The target is a TRAM domain-containing protein from Actinomycetes.

Target sequence: MSAVLDGLHPAPGERIADLYAGAGLFTVPLARAVGPEGSVLSVEGAPGTSRDARRNLHGQDHVSIVQGRVDAVLGRWSEPLDAVLLDPPRAGAGKKVVRQIVQARPRAVGYVSCDPASFARDLGYFLAAGWSLDTLRVLDLYPHTHHMESFARLLPPPA

Starting nanobody sequence: EVQLVESGGGLVQPGGSLRLSCAASGRRVSRYPMAWFRQAPGQEREFVAGITALGSVTLYADSVRGRFTNSRDNSKNTLYLQMNSLRAEDTAVYYCAADKSDPNYLSLDEREYDYWGQGTLVTVSS

In silico complex, binder last:
Amino acid sequence: MSAVLDGLHPAPGERIADLYAGAGLFTVPLARAVGPEGSVLSVEGAPGTSRDARRNLHGQDHVSIVQGRVDAVLGRWSEPLDAVLLDPPRAGAGKKVVRQIVQARPRAVGYVSCDPASFARDLGYFLAAGWSLDTLRVLDLYPHTHHMESFARLLPPPA
Amino acid sequence: EVQLVESGGGLVQPGGSLRLSCAASGRRVSRYPMAWFRQAPGQEREFVAGITALGSVTLYADSVRGRFTNSRDNSKNTLYLQMNSLRAEDTAVYYCAADKSDPNYLSLDEREYDYWGQGTLVTVSS
Repeated sequence: MSAVLDGLHPAPGERIADLYAGAGLFTVPLARAVGPEGSVLSVEGAPGTSRDARRNLHGQDHVSIVQGRVDAVLGRWSEPLDAVLLDPPRAGAGKKVVRQIVQARPRAVGYVSCDPASFARDLGYFLAAGWSLDTLRVLDLYPHTHHMESFARLLPPPA
Repeated sequence: EVQLVESGGGLVQPGGSLRLSCAASGRRVSRYPMAWFRQAPGQEREFVAGITALGSVTLYADSVRGRFTNSRDNSKNTLYLQMNSLRAEDTAVYYCAADKSDPNYLSLDEREYDYWGQGTLVTVSS
């Protein structure tokens, strides 16, 4: 958990998107880090999971939870984002979502991955847009499971 | 007992403007996220615009972005949809909906909305 936050470097006042947020595992510490002058946009497609996130985030006025497919929500979003964290399903985020993220012009993207093949495919889309892979680490986010995840920090092309 | 009543629909020429209102009444309705949906004949109902209870997030369907403005006045418990540069494809019955949920929650899925108005017809025709 801290490795993801350390990698993304959320700062007070920033507007950060947490895509494929689930029950808000990363949304809570992101909200704490950006503080009340910042904001967190938390996006999750599953209604049951979004309802769990509501319970976990009660009273956090600077967090907005949007229930919908990530590509549908980003397609309806026009504001810049300072940073983006995504934790997509095994199939990955896909070309459309990656394009939408790049168009939001974030300073950094954190990509949490459970599947090397879909990560490599999505990374290819970022690289084609001029982005670079800055760091890649193996994480153990769920102790006592047989599942290992990776965290990648992606940076936009130089100005 | 939340009730939503839409008004402001009517006949308008292409390129014209209309302002829809949704008067909301009932306990705690100012704390509910709200949205506009529309349904043209023979079509499924579609999301048009949504707004969190505090106005912190406003989302728009791609087809209306830049032309429609969704806003709310919680002192009057009223949701507004200002529709500019109207086109024939905007012809539909427009529905106001409210989601009995957290004020900072917003769903694109019509099935998440608990309360619905009766709708107001907007016709864009030369």

All structures and changes in binding described here are computed predictions, and none has been checked by measurement.

## Mutant 1

Val57Phe/Ser107Phe (numbered sequentially along the nanobody) is expected to hurt binding greatly. In the starting design, Val57 in CDR2 rests against target Ser64 and Trp77, while Ser107 in CDR3 hydrogen-bonds to target Gln67. The mutant has no reliable bound structure. The rings may be too bulky, but neither edit can be blamed alone. The starting sequence remains the working design.

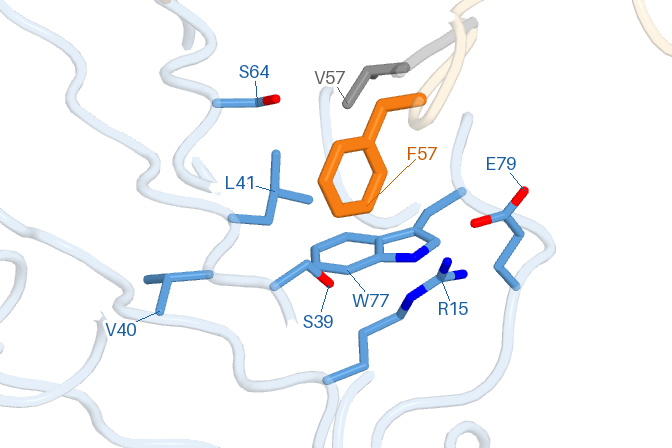
Val57Phe is shown with the old side chain in gray, the new one in orange, and target residues, including Ser64 and Trp77, in blue. The close-ups each come from a single predicted structure, whose polar contacts are dashed; the discussion ignores those that don't recur across predictions.

## Mutant 2

Tyr105Asp/Asp109Glu is expected to help greatly. Tyr105 lies against target Ser50, Arg54, Ile65 and Gln67, whereas Asp105 forms a salt bridge with Arg54 and a hydrogen bond to the Ile65 backbone. Asp109 only grazes target Gln67, but glutamate, one carbon longer, hydrogen-bonds to it. Binder Asn104 also shifts its backbone bond from target Ile65 to Ser64. Better polar pairing probably explains the gain, and both edits enter the working design.

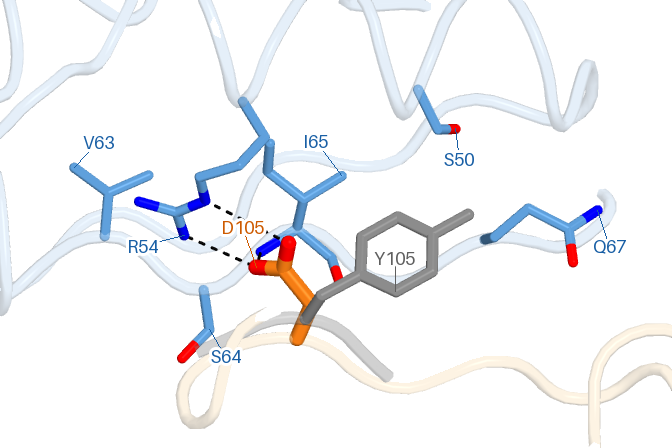
Tyr105Asp is shown with target Ser50, Arg54, Ile65 and Gln67.

## Mutant 3

Asn104Tyr is expected to hurt badly. Asn104 bonds to target Ser64 through its backbone, and with tyrosine the complex cannot be modelled reliably. The ring may fit poorly where CDR3 meets the target strand.

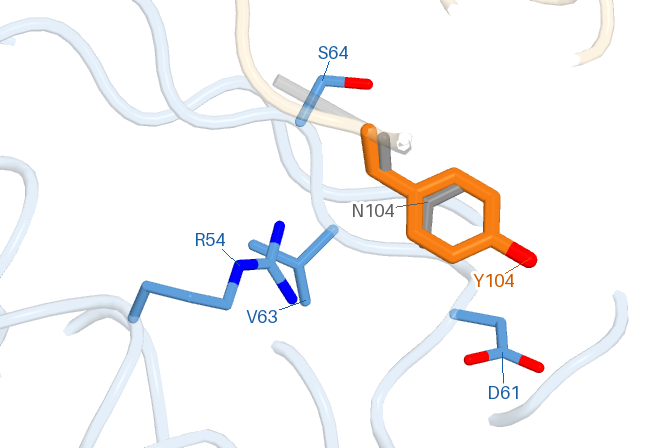
Asn104Tyr is shown near target Asp61, Val63 and Ser64.

## Mutant 4

Val57Thr/Asp105Arg is expected to hurt substantially. Thr57 gains a hydrogen bond to target Ser64, but binder Ser56 loses its own. Arg105 gives up the salt bridge to target Arg54 and brings positive charge close to target Arg51. The charge reversal is a plausible cause, although it is not tested alone.

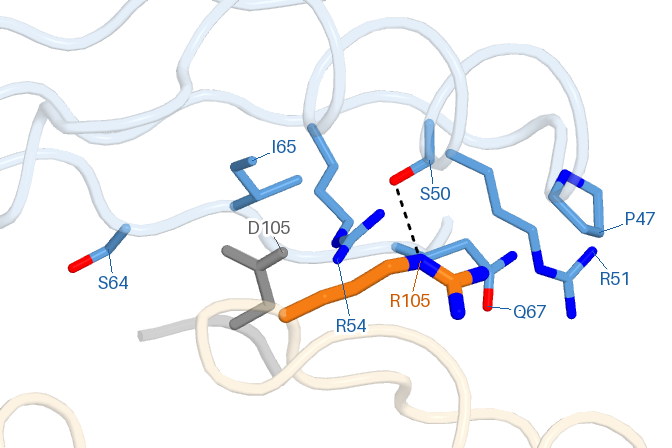
Asp105Arg is shown with target Arg51, Arg54 and Ile65.

## Mutant 5

Asp105Glu is expected to hurt greatly. The charge is unchanged, yet no dependable binding arrangement emerges. Aspartate's shorter reach seems important for engaging target Arg54 and the Ile65 backbone together.

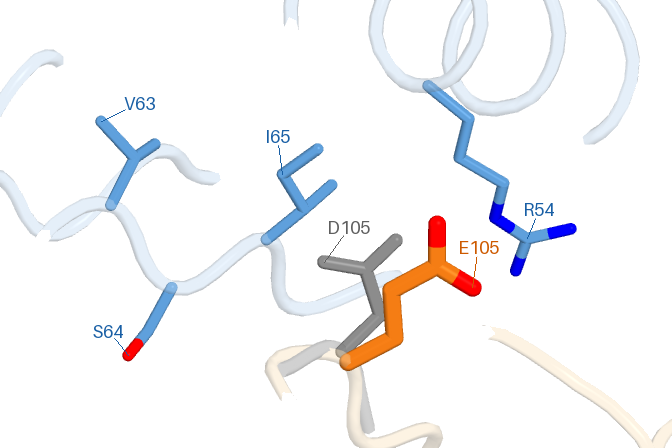
Asp105Glu is shown beside target Arg54 and Ile65.

## Mutant 6

Ser101Arg is expected to help, and it joins the working design. Ser101 in CDR3 has no consistent partner, while Arg101 sits near target Arg51. Like charges normally repel, so the contacts do not explain the gain.

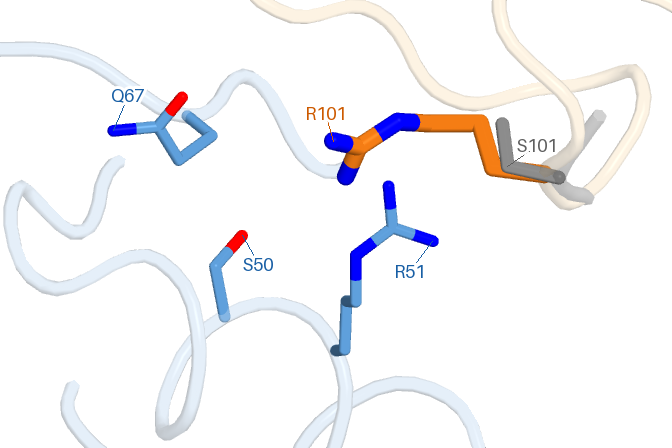
Ser101Arg is shown with target Ser50, Arg51 and Gln67.

## Mutant 7

Arg101Asp is expected to hurt considerably, so Arg101 stays. An acid might seem a natural partner for target Arg51, but Asp101 makes no lasting contact with the target. The size of the loss is unexplained.

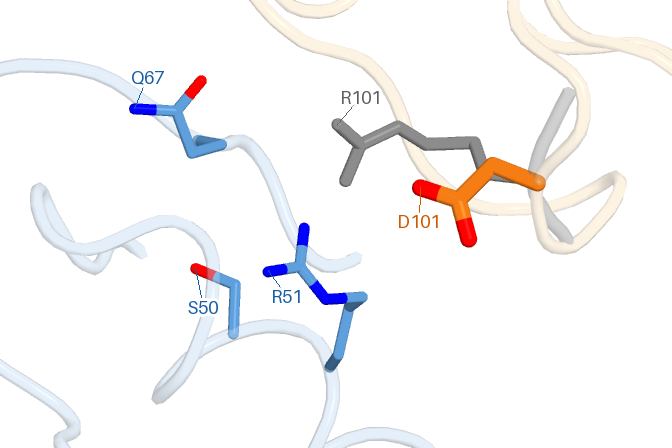
Arg101Asp is shown with target Ser50, Arg51 and Gln67.

## Mutant 8

Asp102Ile is expected to hurt greatly. In the working design, Asp102 in CDR3 both touches target Arg54 and forms a salt bridge with it. Isoleucine keeps only the packing, which suggests that the charge matters. Framework Arg65 also loses its hydrogen bond to the backbone of target Arg76.

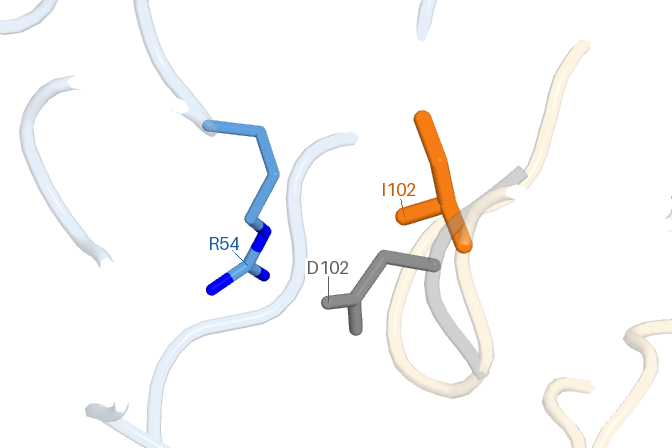
Asp102Ile is shown beside target Arg54.

## Mutant 9

Together, Leu106Ile/Ser107Val are expected to hurt. Ile106 preserves the backbone hydrogen bonds to target Ile65 and Gln67 and adds contact with Val66. Val107, however, has no hydroxyl to bond with Gln67. Binder Glu109 stops packing against that glutamine, and binder Arg65 loses its bond to target Arg76. These losses apparently outweigh the added packing.

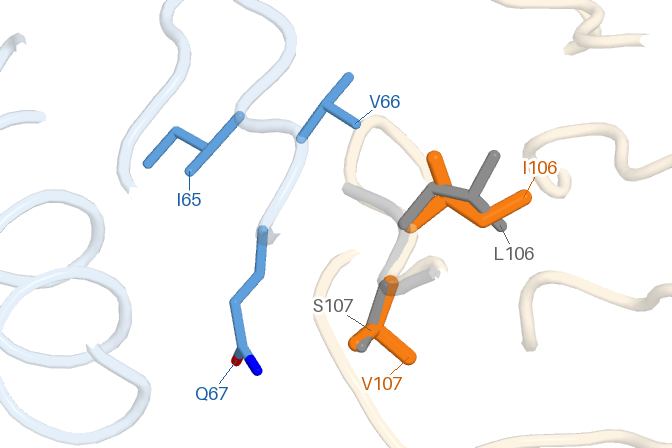
Leu106Ile/Ser107Val is shown along target Ile65, Val66 and Gln67.

## Mutant 10

Ser107His is expected to hurt severely. Like serine, histidine hydrogen-bonds to target Gln67, but binder Glu109 loses both its bond and its packing there. Binder Ser56 also loses its bond to target Ser64. A larger residue at 107 may crowd out a neighbor that shares its partner.

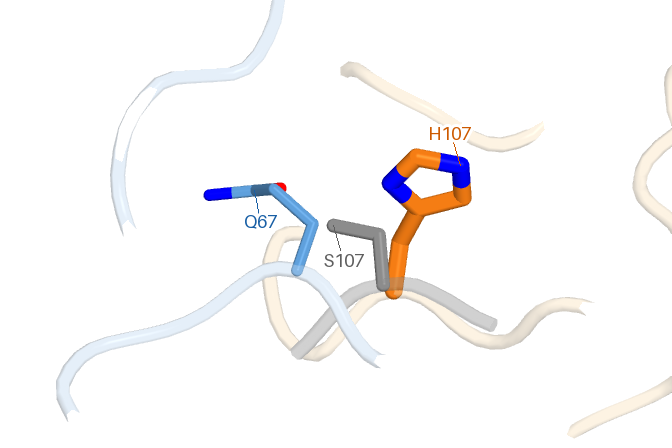
Ser107His is shown beside target Gln67.

## Mutant 11

Ser56His/Ser107Arg is expected to hurt greatly. In CDR2, His56 trades the hydrogen bond to target Ser64 for a glancing contact with target Arg15. Arg107 still bonds to target Gln67, but binder Leu108 and Glu109 no longer do, and binder Arg65 loses its bond to target Arg76. Either edit could be responsible.

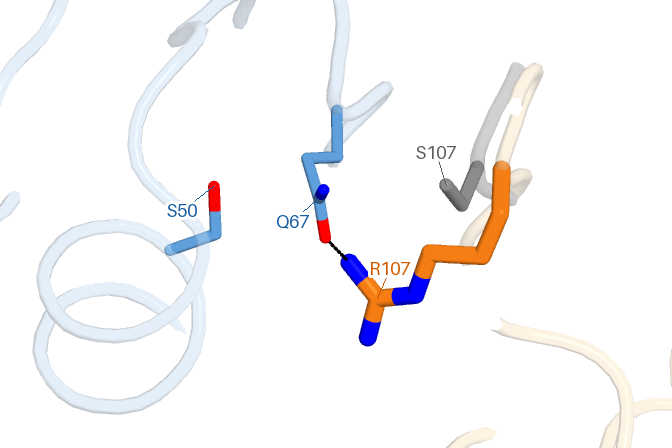
Ser107Arg is shown with target Ser50 and Gln67.

## Mutant 12

Leu59Ser is expected to hurt badly. Leu59 in CDR2 nestles against target Val66, Arg76 and Trp77, and the mutant cannot be placed on the target with confidence. Serine is probably too small and polar to cover this largely hydrophobic patch.

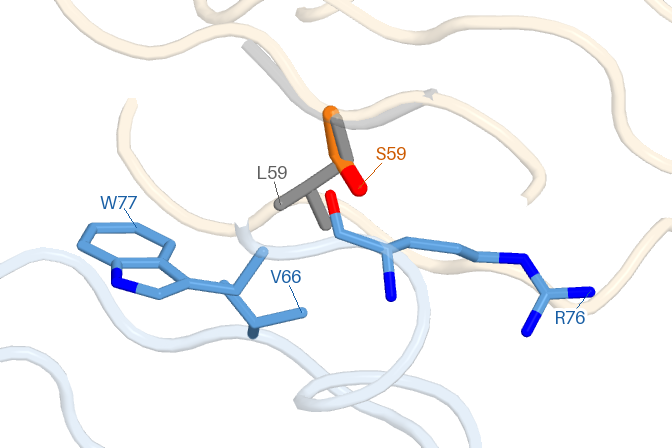
Leu59Ser is laid onto the working design's pose, beside target Val66, Arg76 and Trp77.

## Mutant 13

Asp105Trp is expected to hurt greatly, and it yields no trustworthy complex. Tryptophan cannot replace the salt bridge to target Arg54, and its bulk may be hard to fit beside target Ile65.

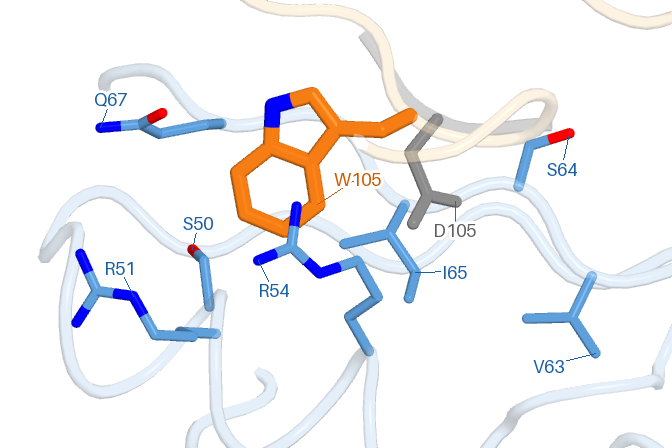
Asp105Trp is shown among target Arg51, Arg54, Ile65 and Gln67.

## Mutant 14

Asn104Ser is expected to hurt. Serine retains the backbone bond to target Ser64 and adds a hydrogen bond to the backbone of target Asp61, so the local contacts offer no explanation. Farther away, framework Tyr60 loses its backbone pairing with target Arg76, which may contribute.

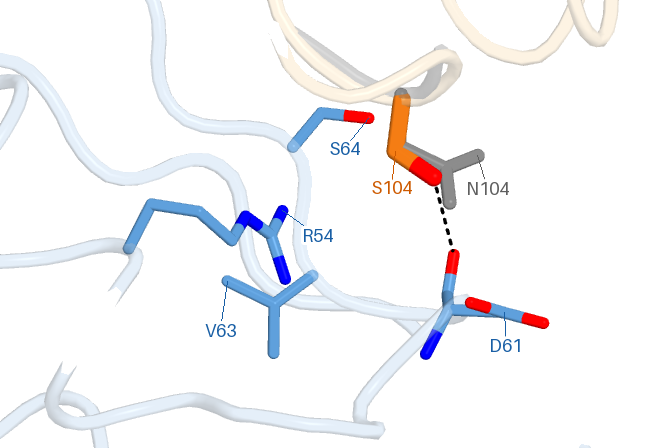
Asn104Ser is shown near target Asp61, Val63 and Ser64.

## Mutant 15

The pair Leu106Met/Ser107Asn is expected to hurt. Met106 keeps the backbone bonds to the target strand, and Asn107 still bonds to target Gln67. Binder Arg101 gains a bond to that glutamine while Glu109 loses its hold on it. As with histidine, the residue at 107 may be displacing Glu109, though a cost from methionine cannot be excluded.

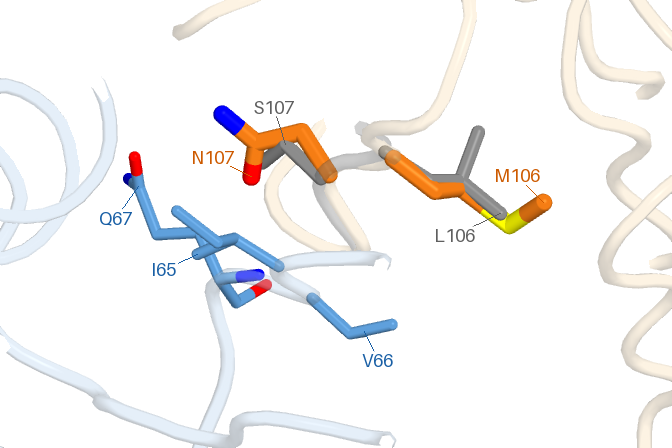
Leu106Met/Ser107Asn is shown along target Ile65, Val66 and Gln67.

## Mutant 16

Asp102Glu/Asp105Tyr is expected to hurt substantially. Glu102 still touches target Arg54, and the restored Tyr105 lies against target Ser50, Ile65 and Gln67, but both salt bridges to Arg54 disappear. Packing seems a poor substitute for these charge pairs, although the effects of the edits cannot be separated.

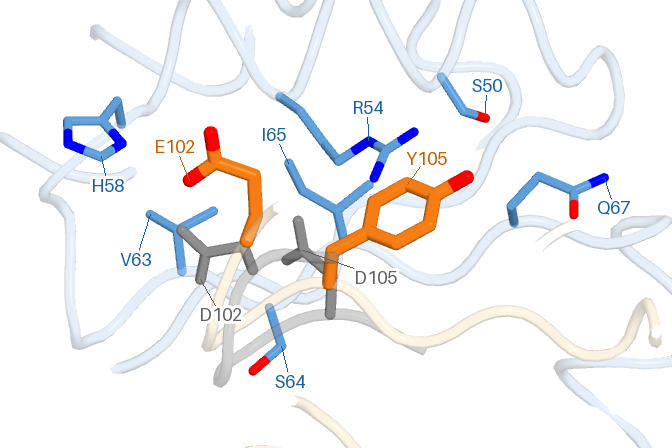
Asp102Glu/Asp105Tyr is shown with target Ser50, Arg54, Ile65 and Gln67.

## Mutant 17

Asn104Arg/Leu108Phe is expected to hurt greatly. Arg104 exchanges the bond to target Ser64 for bonds to the backbones of Arg54, Leu57 and Ile65, with added packing. Phe108 still lies against target Ala72, Val73 and Arg76 but loses leucine's backbone pairing with Gln67. Binder Ser56 also lets go of target Ser64, and binder Arg65 of target Arg76. The new contacts may come at the cost of the wider fit.

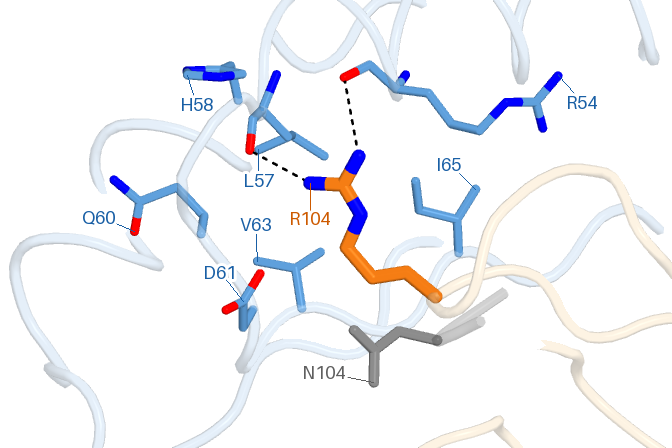
Asn104Arg is shown with target Arg54, Leu57, Asp61, Val63 and Ile65.

## Mutant 18

Leu106Glu is expected to hurt severely. Leu106 pairs its backbone with target Ile65 and Gln67. Isoleucine and methionine both preserve that pairing, but glutamate gives no reliable complex, perhaps because a charge is costly to bury here.

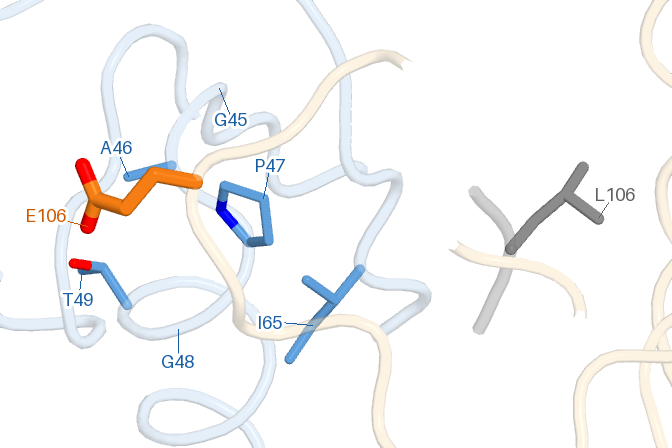
Leu106Glu is laid onto the working design's pose, near target Gly45, Pro47 and Ile65.

## The final design

The best design is mutant 6, which carries Ser101Arg/Tyr105Asp/Asp109Glu. It is predicted to bind far better than the starting nanobody, and its interface is modelled with confidence.

Final sequence: EVQLVESGGGLVQPGGSLRLSCAASGRRVSRYPMAWFRQAPGQEREFVAGITALGSVTLYADSVRGRFTNSRDNSKNTLYLQMNSLRAEDTAVYYCAADKRDPNDLSLEEREYDYWGQGTLVTVSS

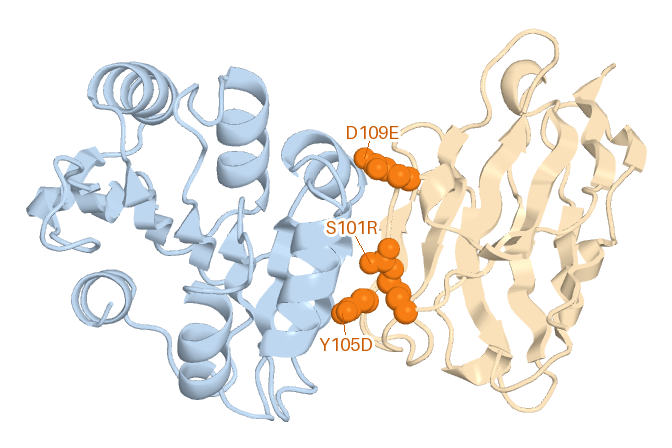
The whole final complex is shown with the target in pale blue, the binder in pale orange and the side chains that differ from the start as orange spheres.

The predictions favor a CDR3 that pairs its backbone with the target strand at Ile65 and Gln67, using leucines at 106 and 108. Asparagine is preferred at 104, and a small serine at 107 appears to let Glu109 share target Gln67. The target's basic helix favors well-placed acids, with Asp102 and Asp105 meeting its Arg54, and Asp99 and Glu112 meeting its Arg51. Binder position 101 is the unexplained exception, where arginine does best.

Outside CDR3, the favored design covers the patch around target Trp77 with hydrophobic Val57 and Leu59, bonds Ser56 to target Ser64, and holds target Arg76 with framework Phe47, Tyr60 and Arg65. The predictions argue against replacing the aspartates at 102 and 105, enlarging 107, putting a small polar residue at 59 or an acid at 106, and adding local contacts at the expense of existing hydrogen bonds.